# Reading a Binder Surface on Hypoxanthine Phosphoribosyltransferase

The surface covered here combines a greasy helical stretch, a strand edge and several loops that carry arginine, lysine and serine. It belongs to hypoxanthine phosphoribosyltransferase from an unclassified Lactobacillus, an enzyme that recycles purine bases. The binder is a 65-residue minibinder. Every structure and outcome below is computed; none has been tested in an experiment.

Target sequence: MNSDIDKILFNKEEISKKTQKLANQIDCDYGDEEIVTVGILRGALFFMADLLRILNVKLLTDVMVVSSYDESDIVSSGKVIIQKDVSIDIRNRDVLIVEDIVDTGLTLYHVKQHLLDNGAKSVKICTLLDKPTNRKVEITSDYNGFIIPNNFVVGYGLGYANRYRNLDYIGILKPEVYQSKENES

Starting binder sequence: MTKEEIIKDIYKTTEYLQKQYKDEQKKKNVLDLAITIVKEIDETDSLKEQKALKLLFLIIAEKNQ

The predicted pose of the binder on its target:
């Protein structure tokens, strides 16, 4: 276990089992329909790769790179910055967003609306992790893996200061790593 | 395998796929994907993440054939 990690929430095997359950649900719902999956980089990297390899549904795949100045800019302006949009034509397509975590829901809310505004027939959301107590907008993950506490989590693509993404587990980051001392959890 | 070898492989695969595709939009799409993935590779020092990004590129390219 990395010395900066307070507790392992989910190990590699637990993540794999949950990912298989999510894949089964998605396959069942879409059946023989062709969908477009859209991964939100970079956090979703490992989750998307693992999910795509076990999905049986017919799919095309793309990625988006999305950023904001900070959370307050999104709340005050209602906008995100899409640095790389989908290149695949999504008009009249069923779109599935793949993201590592839904927390406030702000990024996913705006991305979903963006894809609908550009002519997607439907937009659903798949997330590995959910912090439902932190929601600031009405958004639902249609395929949700684990519900987690309001701790700072890292690993399996989730990072802090571009670190820890390469851990093969999801763990709670020690508060003193992202401190000051005033940031007690 | 080094980061530079990973990036080189991604662009070699991109060129190969562009020669195989007839659709100009598919040629553009795979190049756009490659550039996006390479930028993300450049932002990490983790060889594990760099390899996973290459794997993701290959999976997406296969699905989009």
């Amino acid at each position: 276990m990395n010395s900066d990690i307070d507790k392992i929430l989910f190990n590699k095997e637990e993540i794999s089992k949950k990912t298989q359950k999510l894949a089964n649900q998605i396959d069942c719902d879409y059946g023989d329909e062709e969908i477009v999956t859209v991964g939100i980089l970079r956090g979703a990297l490992f989750f998307m790769a693992d999910l795509l390899r076990i999905l049986n549904v017919k799919l095309l795949t793309d990625v988006m790179v999305v950023s904001s100045y900070d959370e307050s800019d999104i709340v005050s302006s209602g906008k995100v910055i899409i640095q790389k949009d989908v290149s695949i034509d999504i008009r009249n397509r069923d779109v599935l967003i793949v993201e590592d975590i839904v927390d406030t829901g702000l990024t996913l809310y705006h991305v979903k609306q963006h894809l609908l505004d550009n002519g997607a027939k439907s937009v659903k959301i798949c997330t590995l992790l959910d912090k439902p107590t932190n929601r600031k907008v009405e958004i639902t993950s249609d395929y949700n893996g684990f519900i987690i506490p309001n701790n700072f989590v890292v690993g399996y693509g989730l990072g802090y200061a571009n670190r820890y993404r390469n851990l093969d587990y999801i763990g709670i980051l020690k508060p003193e790593v992202y401190q000051s001392k005033e940031n007690e959890s | 395998m080094t980061k530079e070898e990973i990036i080189k492989d991604i662009y070699k695969t991109t060129e190969y796929l562009q020669k195989q595709y007839k659709d100009e939009q598919k040629k553009k799409n795979v190049l756009d994907l490659a550039i996006t993935i390479v930028k993300e590779i450049d932002e990490t020092d983790s060889l594990k993440e760099q390899k996973a990004l290459k794997l993701l590129f290959l999976i997406i390219a296969e699905k989009n054939q």

Two binder helices make the modelled contacts. On helix 2, Asn29 lies against target Ser87, Asp32 hydrogen-bonds to Ser87, Thr36 rests on target Lys84, and Glu40 forms a salt bridge with target Arg42. The backbone of Glu43 hydrogen-bonds to target Asn162. On helix 3, Lys48 meets target Asn166 and Glu49 pairs with Arg42. Ala52, Leu53, Leu56 and Ile59 cover the greasy helical stretch from Leu45 to Arg53, while Ile60, Lys63 and Asn64 reach the strand around Leu59 and Thr61.

Each mutant below is compared with the working design, the best one found up to that point.

## S46N + K63Y

What happens when the loop residue Ser46 becomes asparagine and Lys63, near the end of helix 3, becomes tyrosine?

Predicted affinity is far lower, so the working design stays as it was. Ser46 had only a marginal contact with target Asn166, while Lys63 lay along target Leu59. The model settles on no reliable arrangement for the mutant, so its new contacts cannot be read. Tyrosine's bulk and lost positive charge may suit the strand edge poorly, but the pair does not show which substitution matters.

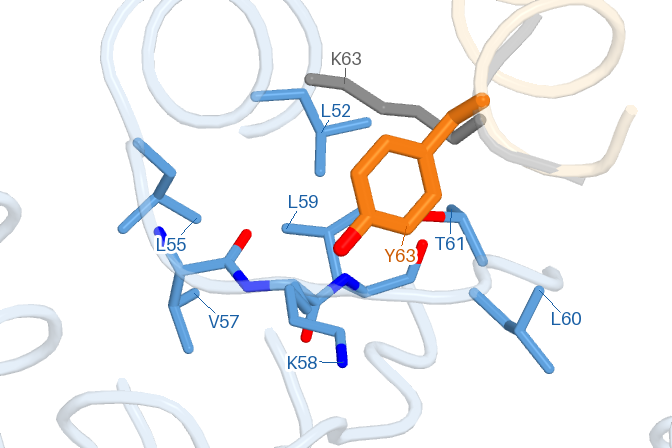
K63Y, with the old side chain in gray, the new one in orange and target residues including Leu59, Leu60 and Thr61 in blue, laid onto the earlier design's pose. Here and below, any dashes link polar atoms that lie close in one sampled model; a bond that most other predictions lack is treated as absent in the text.

## E40Y

Can an aromatic ring replace the acid at Glu40, on helix 2?

Computed binding goes down, and the substitution is not kept. Glu40 had both lain against target Arg42 and formed a salt bridge with it. Tyrosine has no negative charge to offer that arginine, which is a likely reason for the loss. The mutant's own pose is too uncertain to show what the ring does instead.

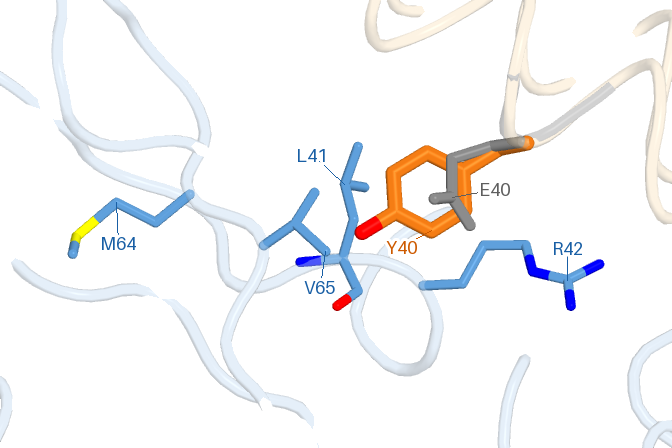
E40Y laid onto the earlier design's pose, with target residues Leu41, Arg42, Met64 and Val65.

## D9N

Asp9 sits on helix 1 and has no steady contact with the target. Does it matter if it becomes asparagine, similar in size but uncharged?

In this working design it does: predicted affinity drops by a large margin, and Asp9 stays. There was no contact to lose, and the mutant yields no dependable pose, so the interface does not explain the result.

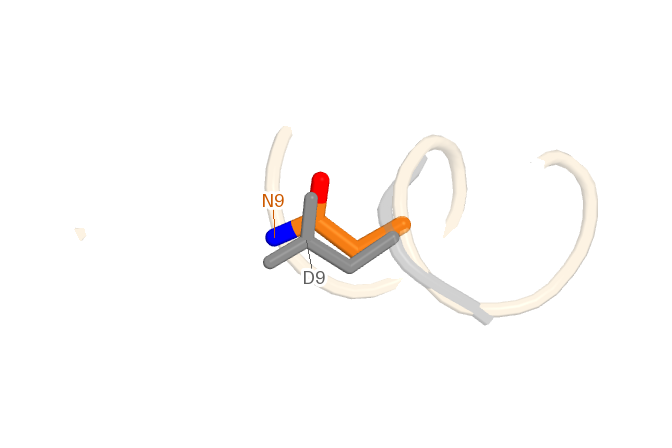
D9N on helix 1, where no target residue is close enough to be drawn.

## L53Y + I59Y

How does the greasy face of helix 3 respond when Leu53 and Ile59 both become tyrosine?

Computed binding falls sharply, and neither substitution is carried forward. Leu53 had covered target Leu45, and Ile59 had nestled against target Ala49, Leu52 and Arg53. Two larger side chains, each with a polar hydroxyl, may be hard to fit into this mostly greasy contact. With no trustworthy pose for the mutant, the cost cannot be divided between them.

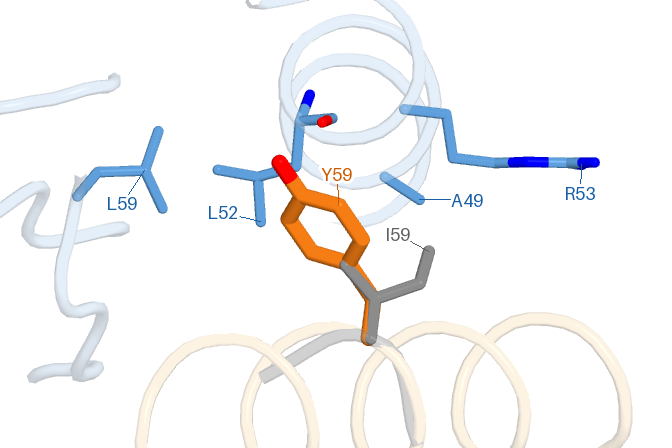
I59Y laid onto the earlier design's pose, with target residues Ala49, Leu52, Arg53 and Leu59.

## K51E + K54L

Lys51 and Lys54 lie on helix 3 without steadily touching the target. What if the first becomes glutamate and the second leucine?

Predicted affinity is higher, and both substitutions join the working design. Neither the old nor the new side chains hold a steady target contact. Removing two positive charges may ease repulsion from a target surface that carries arginines and a lysine, but the contacts do not settle this, nor do they separate the two edits.

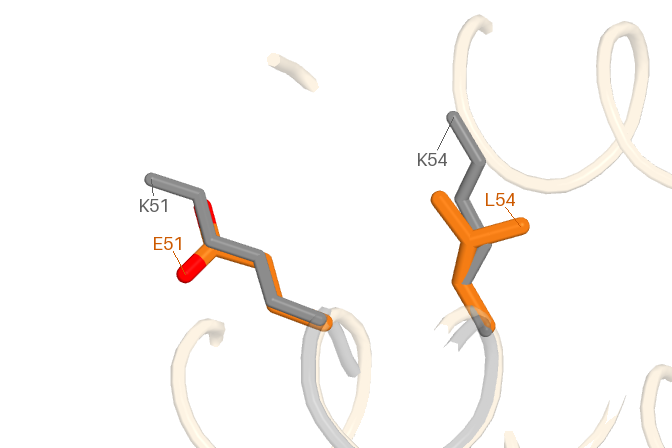
K51E and K54L on helix 3, with no target residue close enough to be drawn.

## E40D + I59M

Suppose Glu40 is shortened to aspartate, which keeps its charge, while Ile59 becomes the more flexible methionine. Where does that leave the mutant?

Predicted affinity is about the same, and the working design keeps Glu40 and Ile59. Yet the modelled pose changes: the contacts of Glu40 with target Arg42, and of Ile59 with Ala49, Leu52 and Arg53, are gone, and neither new side chain touches the target steadily. Because the binder sits differently, this result says little about how either residue would perform in the original pose.

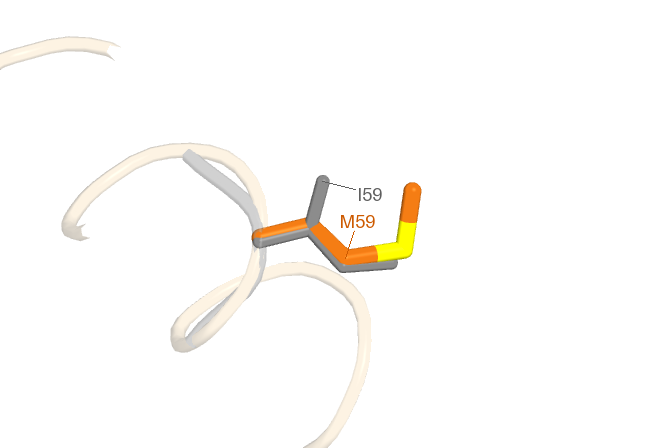
I59M, with the old binder laid onto the new pose and no target residue close enough to be drawn.

## L47E + A61V

Leu47 and Ala61, both on helix 3, have no steady target contact. What do glutamate at 47 and valine at 61 bring?

Computed binding goes up, and the working design takes on both substitutions. Again, neither position gains a steady contact with the target. Swapping an exposed leucine for a charged residue might favor the binder's own fold, though that is a guess, and the two effects cannot be told apart.

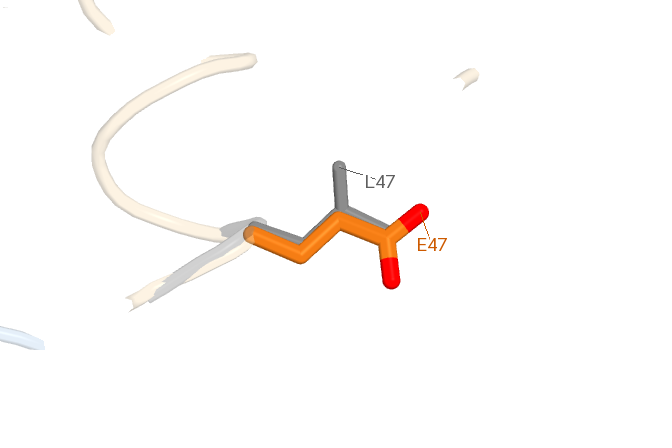
L47E on helix 3, with no target residue close enough to be drawn.

## K63L + N64E

At the end of helix 3, could Lys63 give way to leucine and its neighbor Asn64 to glutamate?

Predicted affinity decreases greatly, and both original residues remain. In the working design, Lys63 hydrogen-bonds to the backbone of target Leu52 and rests on Leu59. Asn64 lies against target Leu60 and hydrogen-bonds to the backbone of Thr61. Leucine's side chain cannot make such a hydrogen bond, which may be part of the loss. The mutant's pose is unreliable, and the shares of the two edits remain unknown.

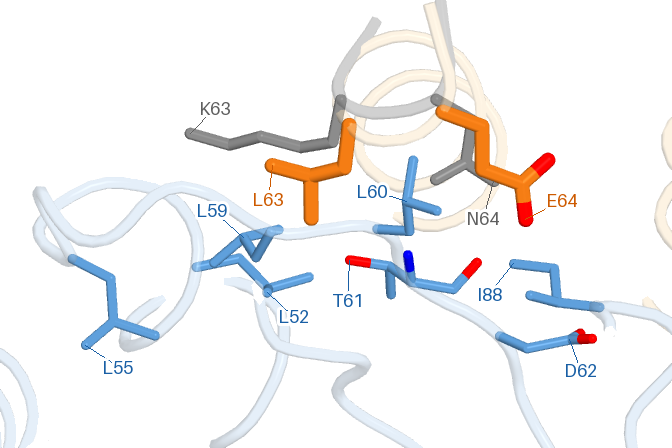
K63L and N64E laid onto the earlier design's pose, with target residues including Leu52, Leu59, Leu60 and Thr61.

## D9N on the current working design

The same substitution on helix 1 is now tried alongside K51E, K54L, L47E and A61V. Does asparagine at 9 behave as it did before?

It does not: predicted affinity is far higher, and D9N is carried forward. Position 9 still has no steady target contact, and the only listed change is a loss, as binder Leu56 no longer lies against target Ala49. The contacts therefore leave the gain unexplained. The contrast suggests that the effect of this substitution depends on the rest of the binder.

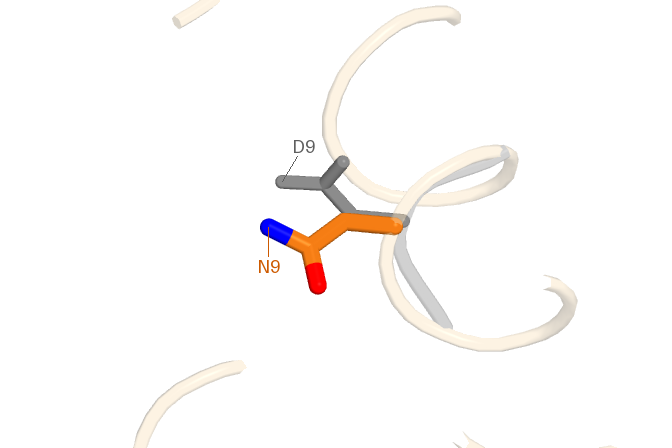
D9N in the updated design, with no target residue close enough to be drawn.

## S46H + K48S

What if the loop residue Ser46 becomes histidine while Lys48, at the start of helix 3, shrinks to serine?

Computed binding drops steeply, so neither is kept. His46 does gain a firmer contact with target Asn166, but Ser48 has only slight contact with Phe46 and Asn166, where Lys48 had rested on Asn166. Elsewhere, binder Glu43 gains a salt bridge with target Arg42, and Leu56 regains Ala49. Losing lysine's long, charged side chain may outweigh these gains, though the histidine could also be at fault.

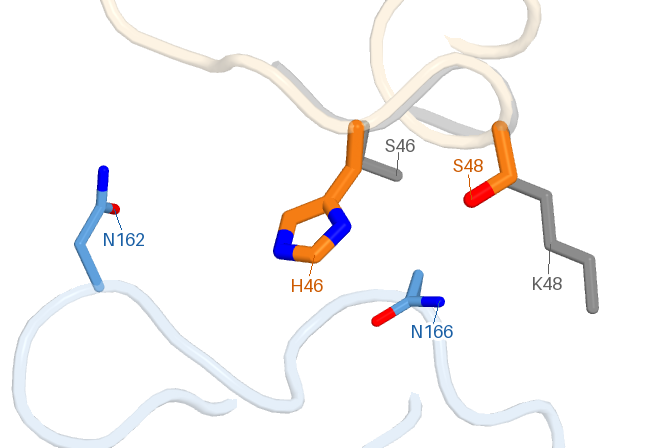
S46H and K48S, with target residues Asn162 and Asn166.

## K48Q + L56N

Can helix 3 accept two polar, uncharged side chains, glutamine for Lys48 and asparagine for Leu56?

Predicted affinity is much lower, and the working design is unchanged. Lys48 had met target Asn166, and Leu56 had covered Leu45 and Met48. In the mutant the binder adopts another pose, with no steady contact from either new residue. Polar asparagine is a poor match for those greasy neighbors, a plausible reason for at least part of the loss.

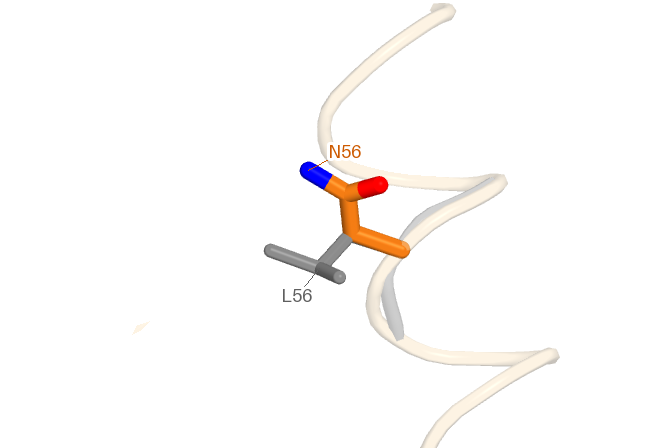
L56N, with the old binder laid onto the new pose and no target residue close enough to be drawn.

## E49Q

Glu49 sits on helix 3. Is its shape enough, if glutamine keeps the size but removes the charge?

Apparently not, since computed binding falls by a wide margin and Glu49 stays. It had formed a salt bridge with target Arg42 while lying against Phe46 and Arg165. Glutamine holds no steady contact, and the whole pose shifts. As this is a single substitution, the loss of negative charge beside two arginines is the likeliest reason.

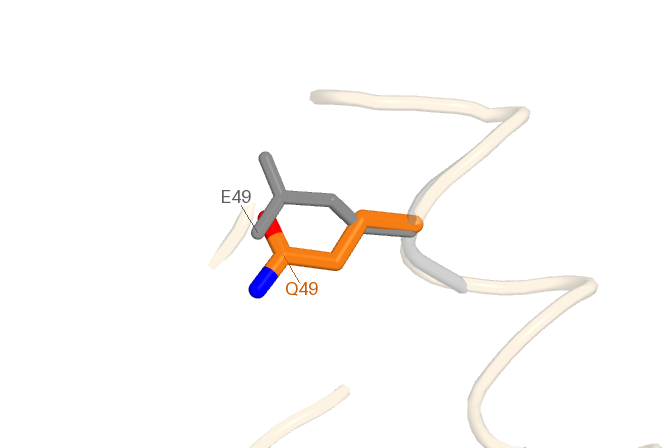
E49Q, with the old binder laid onto the new pose and no target residue close enough to be drawn.

## E49D + L55E

Now the charge at 49 is kept on a shorter side chain, aspartate, while Leu55, also on helix 3, becomes glutamate. Is that a fair exchange?

Predicted affinity is far lower, and both substitutions are dropped. Asp49 touches Leu45, Phe46, Arg165 and Asn166 only lightly and loses the salt bridge with Arg42. Meanwhile Glu55 gains one with target Arg53, Leu56 reaches Ala49, and Lys63 hydrogen-bonds to the backbone of Leu52. The shorter acid may not reach Arg42 well, but L55E could also contribute to the loss.

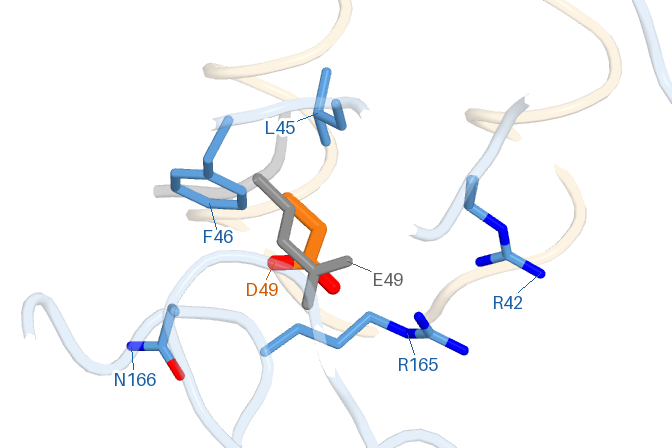
E49D, with target residues Arg42, Leu45, Phe46, Arg165 and Asn166.

## T36W

Would the large aromatic side chain of tryptophan serve better than Thr36 on helix 2?

The prediction says no: affinity decreases by a large amount, and threonine remains. Thr36 rests on target Lys84; Trp36 keeps that contact and adds Val65. However, binder Asp32 loses its hydrogen bond to Ser87. The extra bulk may disturb this neighboring contact, a reminder that more surface covered need not mean stronger predicted binding.

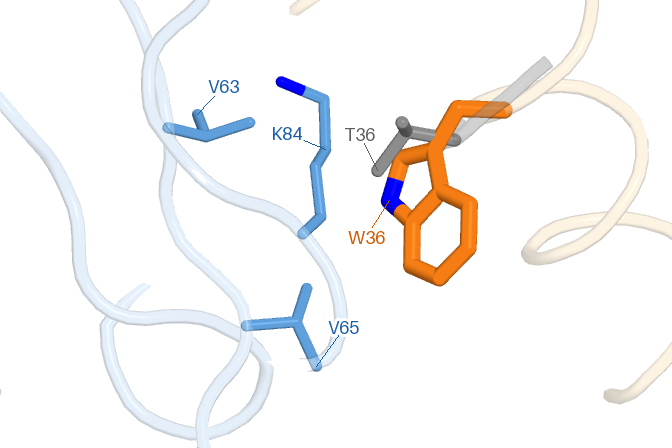
T36W, with target residues Val63, Val65 and Lys84.

## S46M

What does a long, greasy methionine do at the loop position Ser46?

It lowers computed binding severely, and the serine is retained. Serine's contact with target Asn166 was slight, but the mutant takes up a different pose in which Met46 has no steady contact at all. Size is a possible reason, as every replacement tried here is larger than serine.

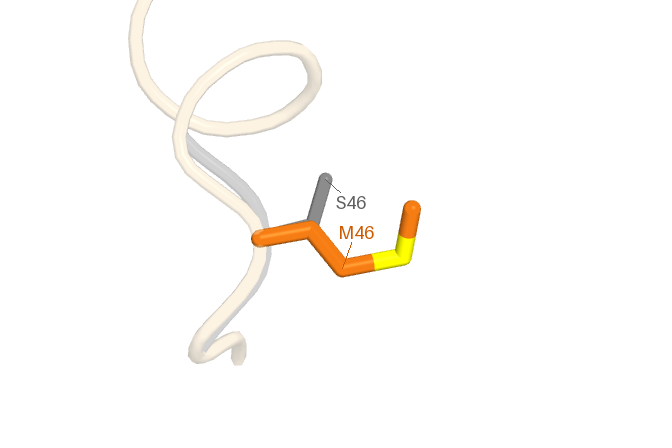
S46M, with the old binder laid onto the new pose and no target residue close enough to be drawn.

## T36V + E49I

Finally, how does the interface fare when Thr36 becomes valine and Glu49 becomes isoleucine, both greasy?

Computed binding goes down heavily, and the working design stands. Thr36's contact with Lys84 disappears, as do Glu49's salt bridge with Arg42 and its contacts with Phe46 and Arg165. The pose is different again. Isoleucine cannot supply the negative charge, which fits the loss, but the part played by valine is unresolved.

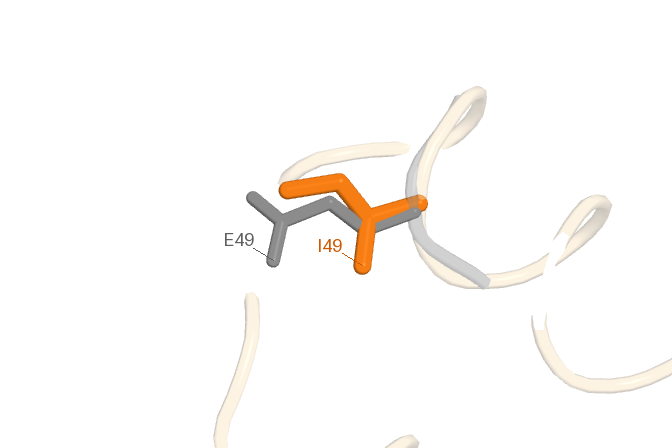
E49I, with the old binder laid onto the new pose and no target residue close enough to be drawn.

## The best design

The best design overall carries D9N + L47E + K51E + K54L + A61V, and its predicted affinity is far higher than the starting binder's.

Final binder sequence: MTKEEIIKNIYKTTEYLQKQYKDEQKKKNVLDLAITIVKEIDETDSEKEQEALLLLFLIIVEKNQ

None of the five altered residues steadily touches the target, and the modelled interface remains largely that of the start.

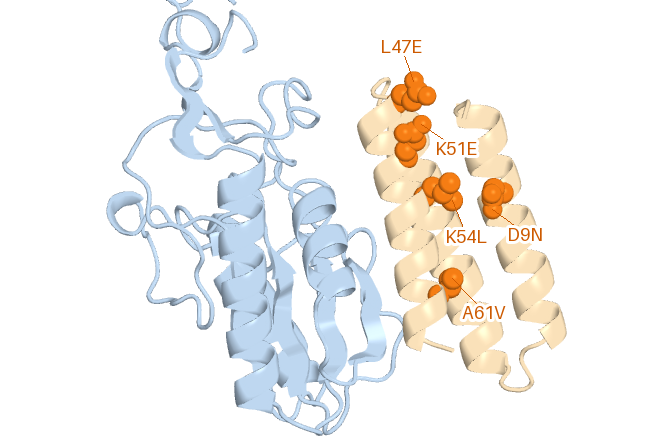
The whole final complex, with the target in pale blue, the binder in pale orange and the side chains that differ from the start as orange spheres.

## What this target wants from a binder

The predictions favor acids facing target Arg42. Glutamate at 49 has the strongest support: removing its charge alone is very costly, and aspartate also fares badly, though alongside another change. Glutamate at 40 is preferred to tyrosine, while the aspartate test is clouded by a changed pose.

Along helix 3, greasy side chains at 53, 56 and 59 suit target Leu45, Met48, Ala49 and Leu52. The mutants with tyrosine at 53 and 59, or asparagine at 56, do poorly, but always in pairs. Lysine at 48 and 63 and asparagine at 64 also look worth keeping, with the same caution. Small residues seem best at 46 and 36: methionine at 46 and tryptophan at 36 are each harmful alone.

Away from the contacts, substitutions can still matter greatly. D9N changes from harmful to helpful as the rest of the binder changes, so the predictions favor retesting such positions in each new background while leaving the charged and greasy contacts in place.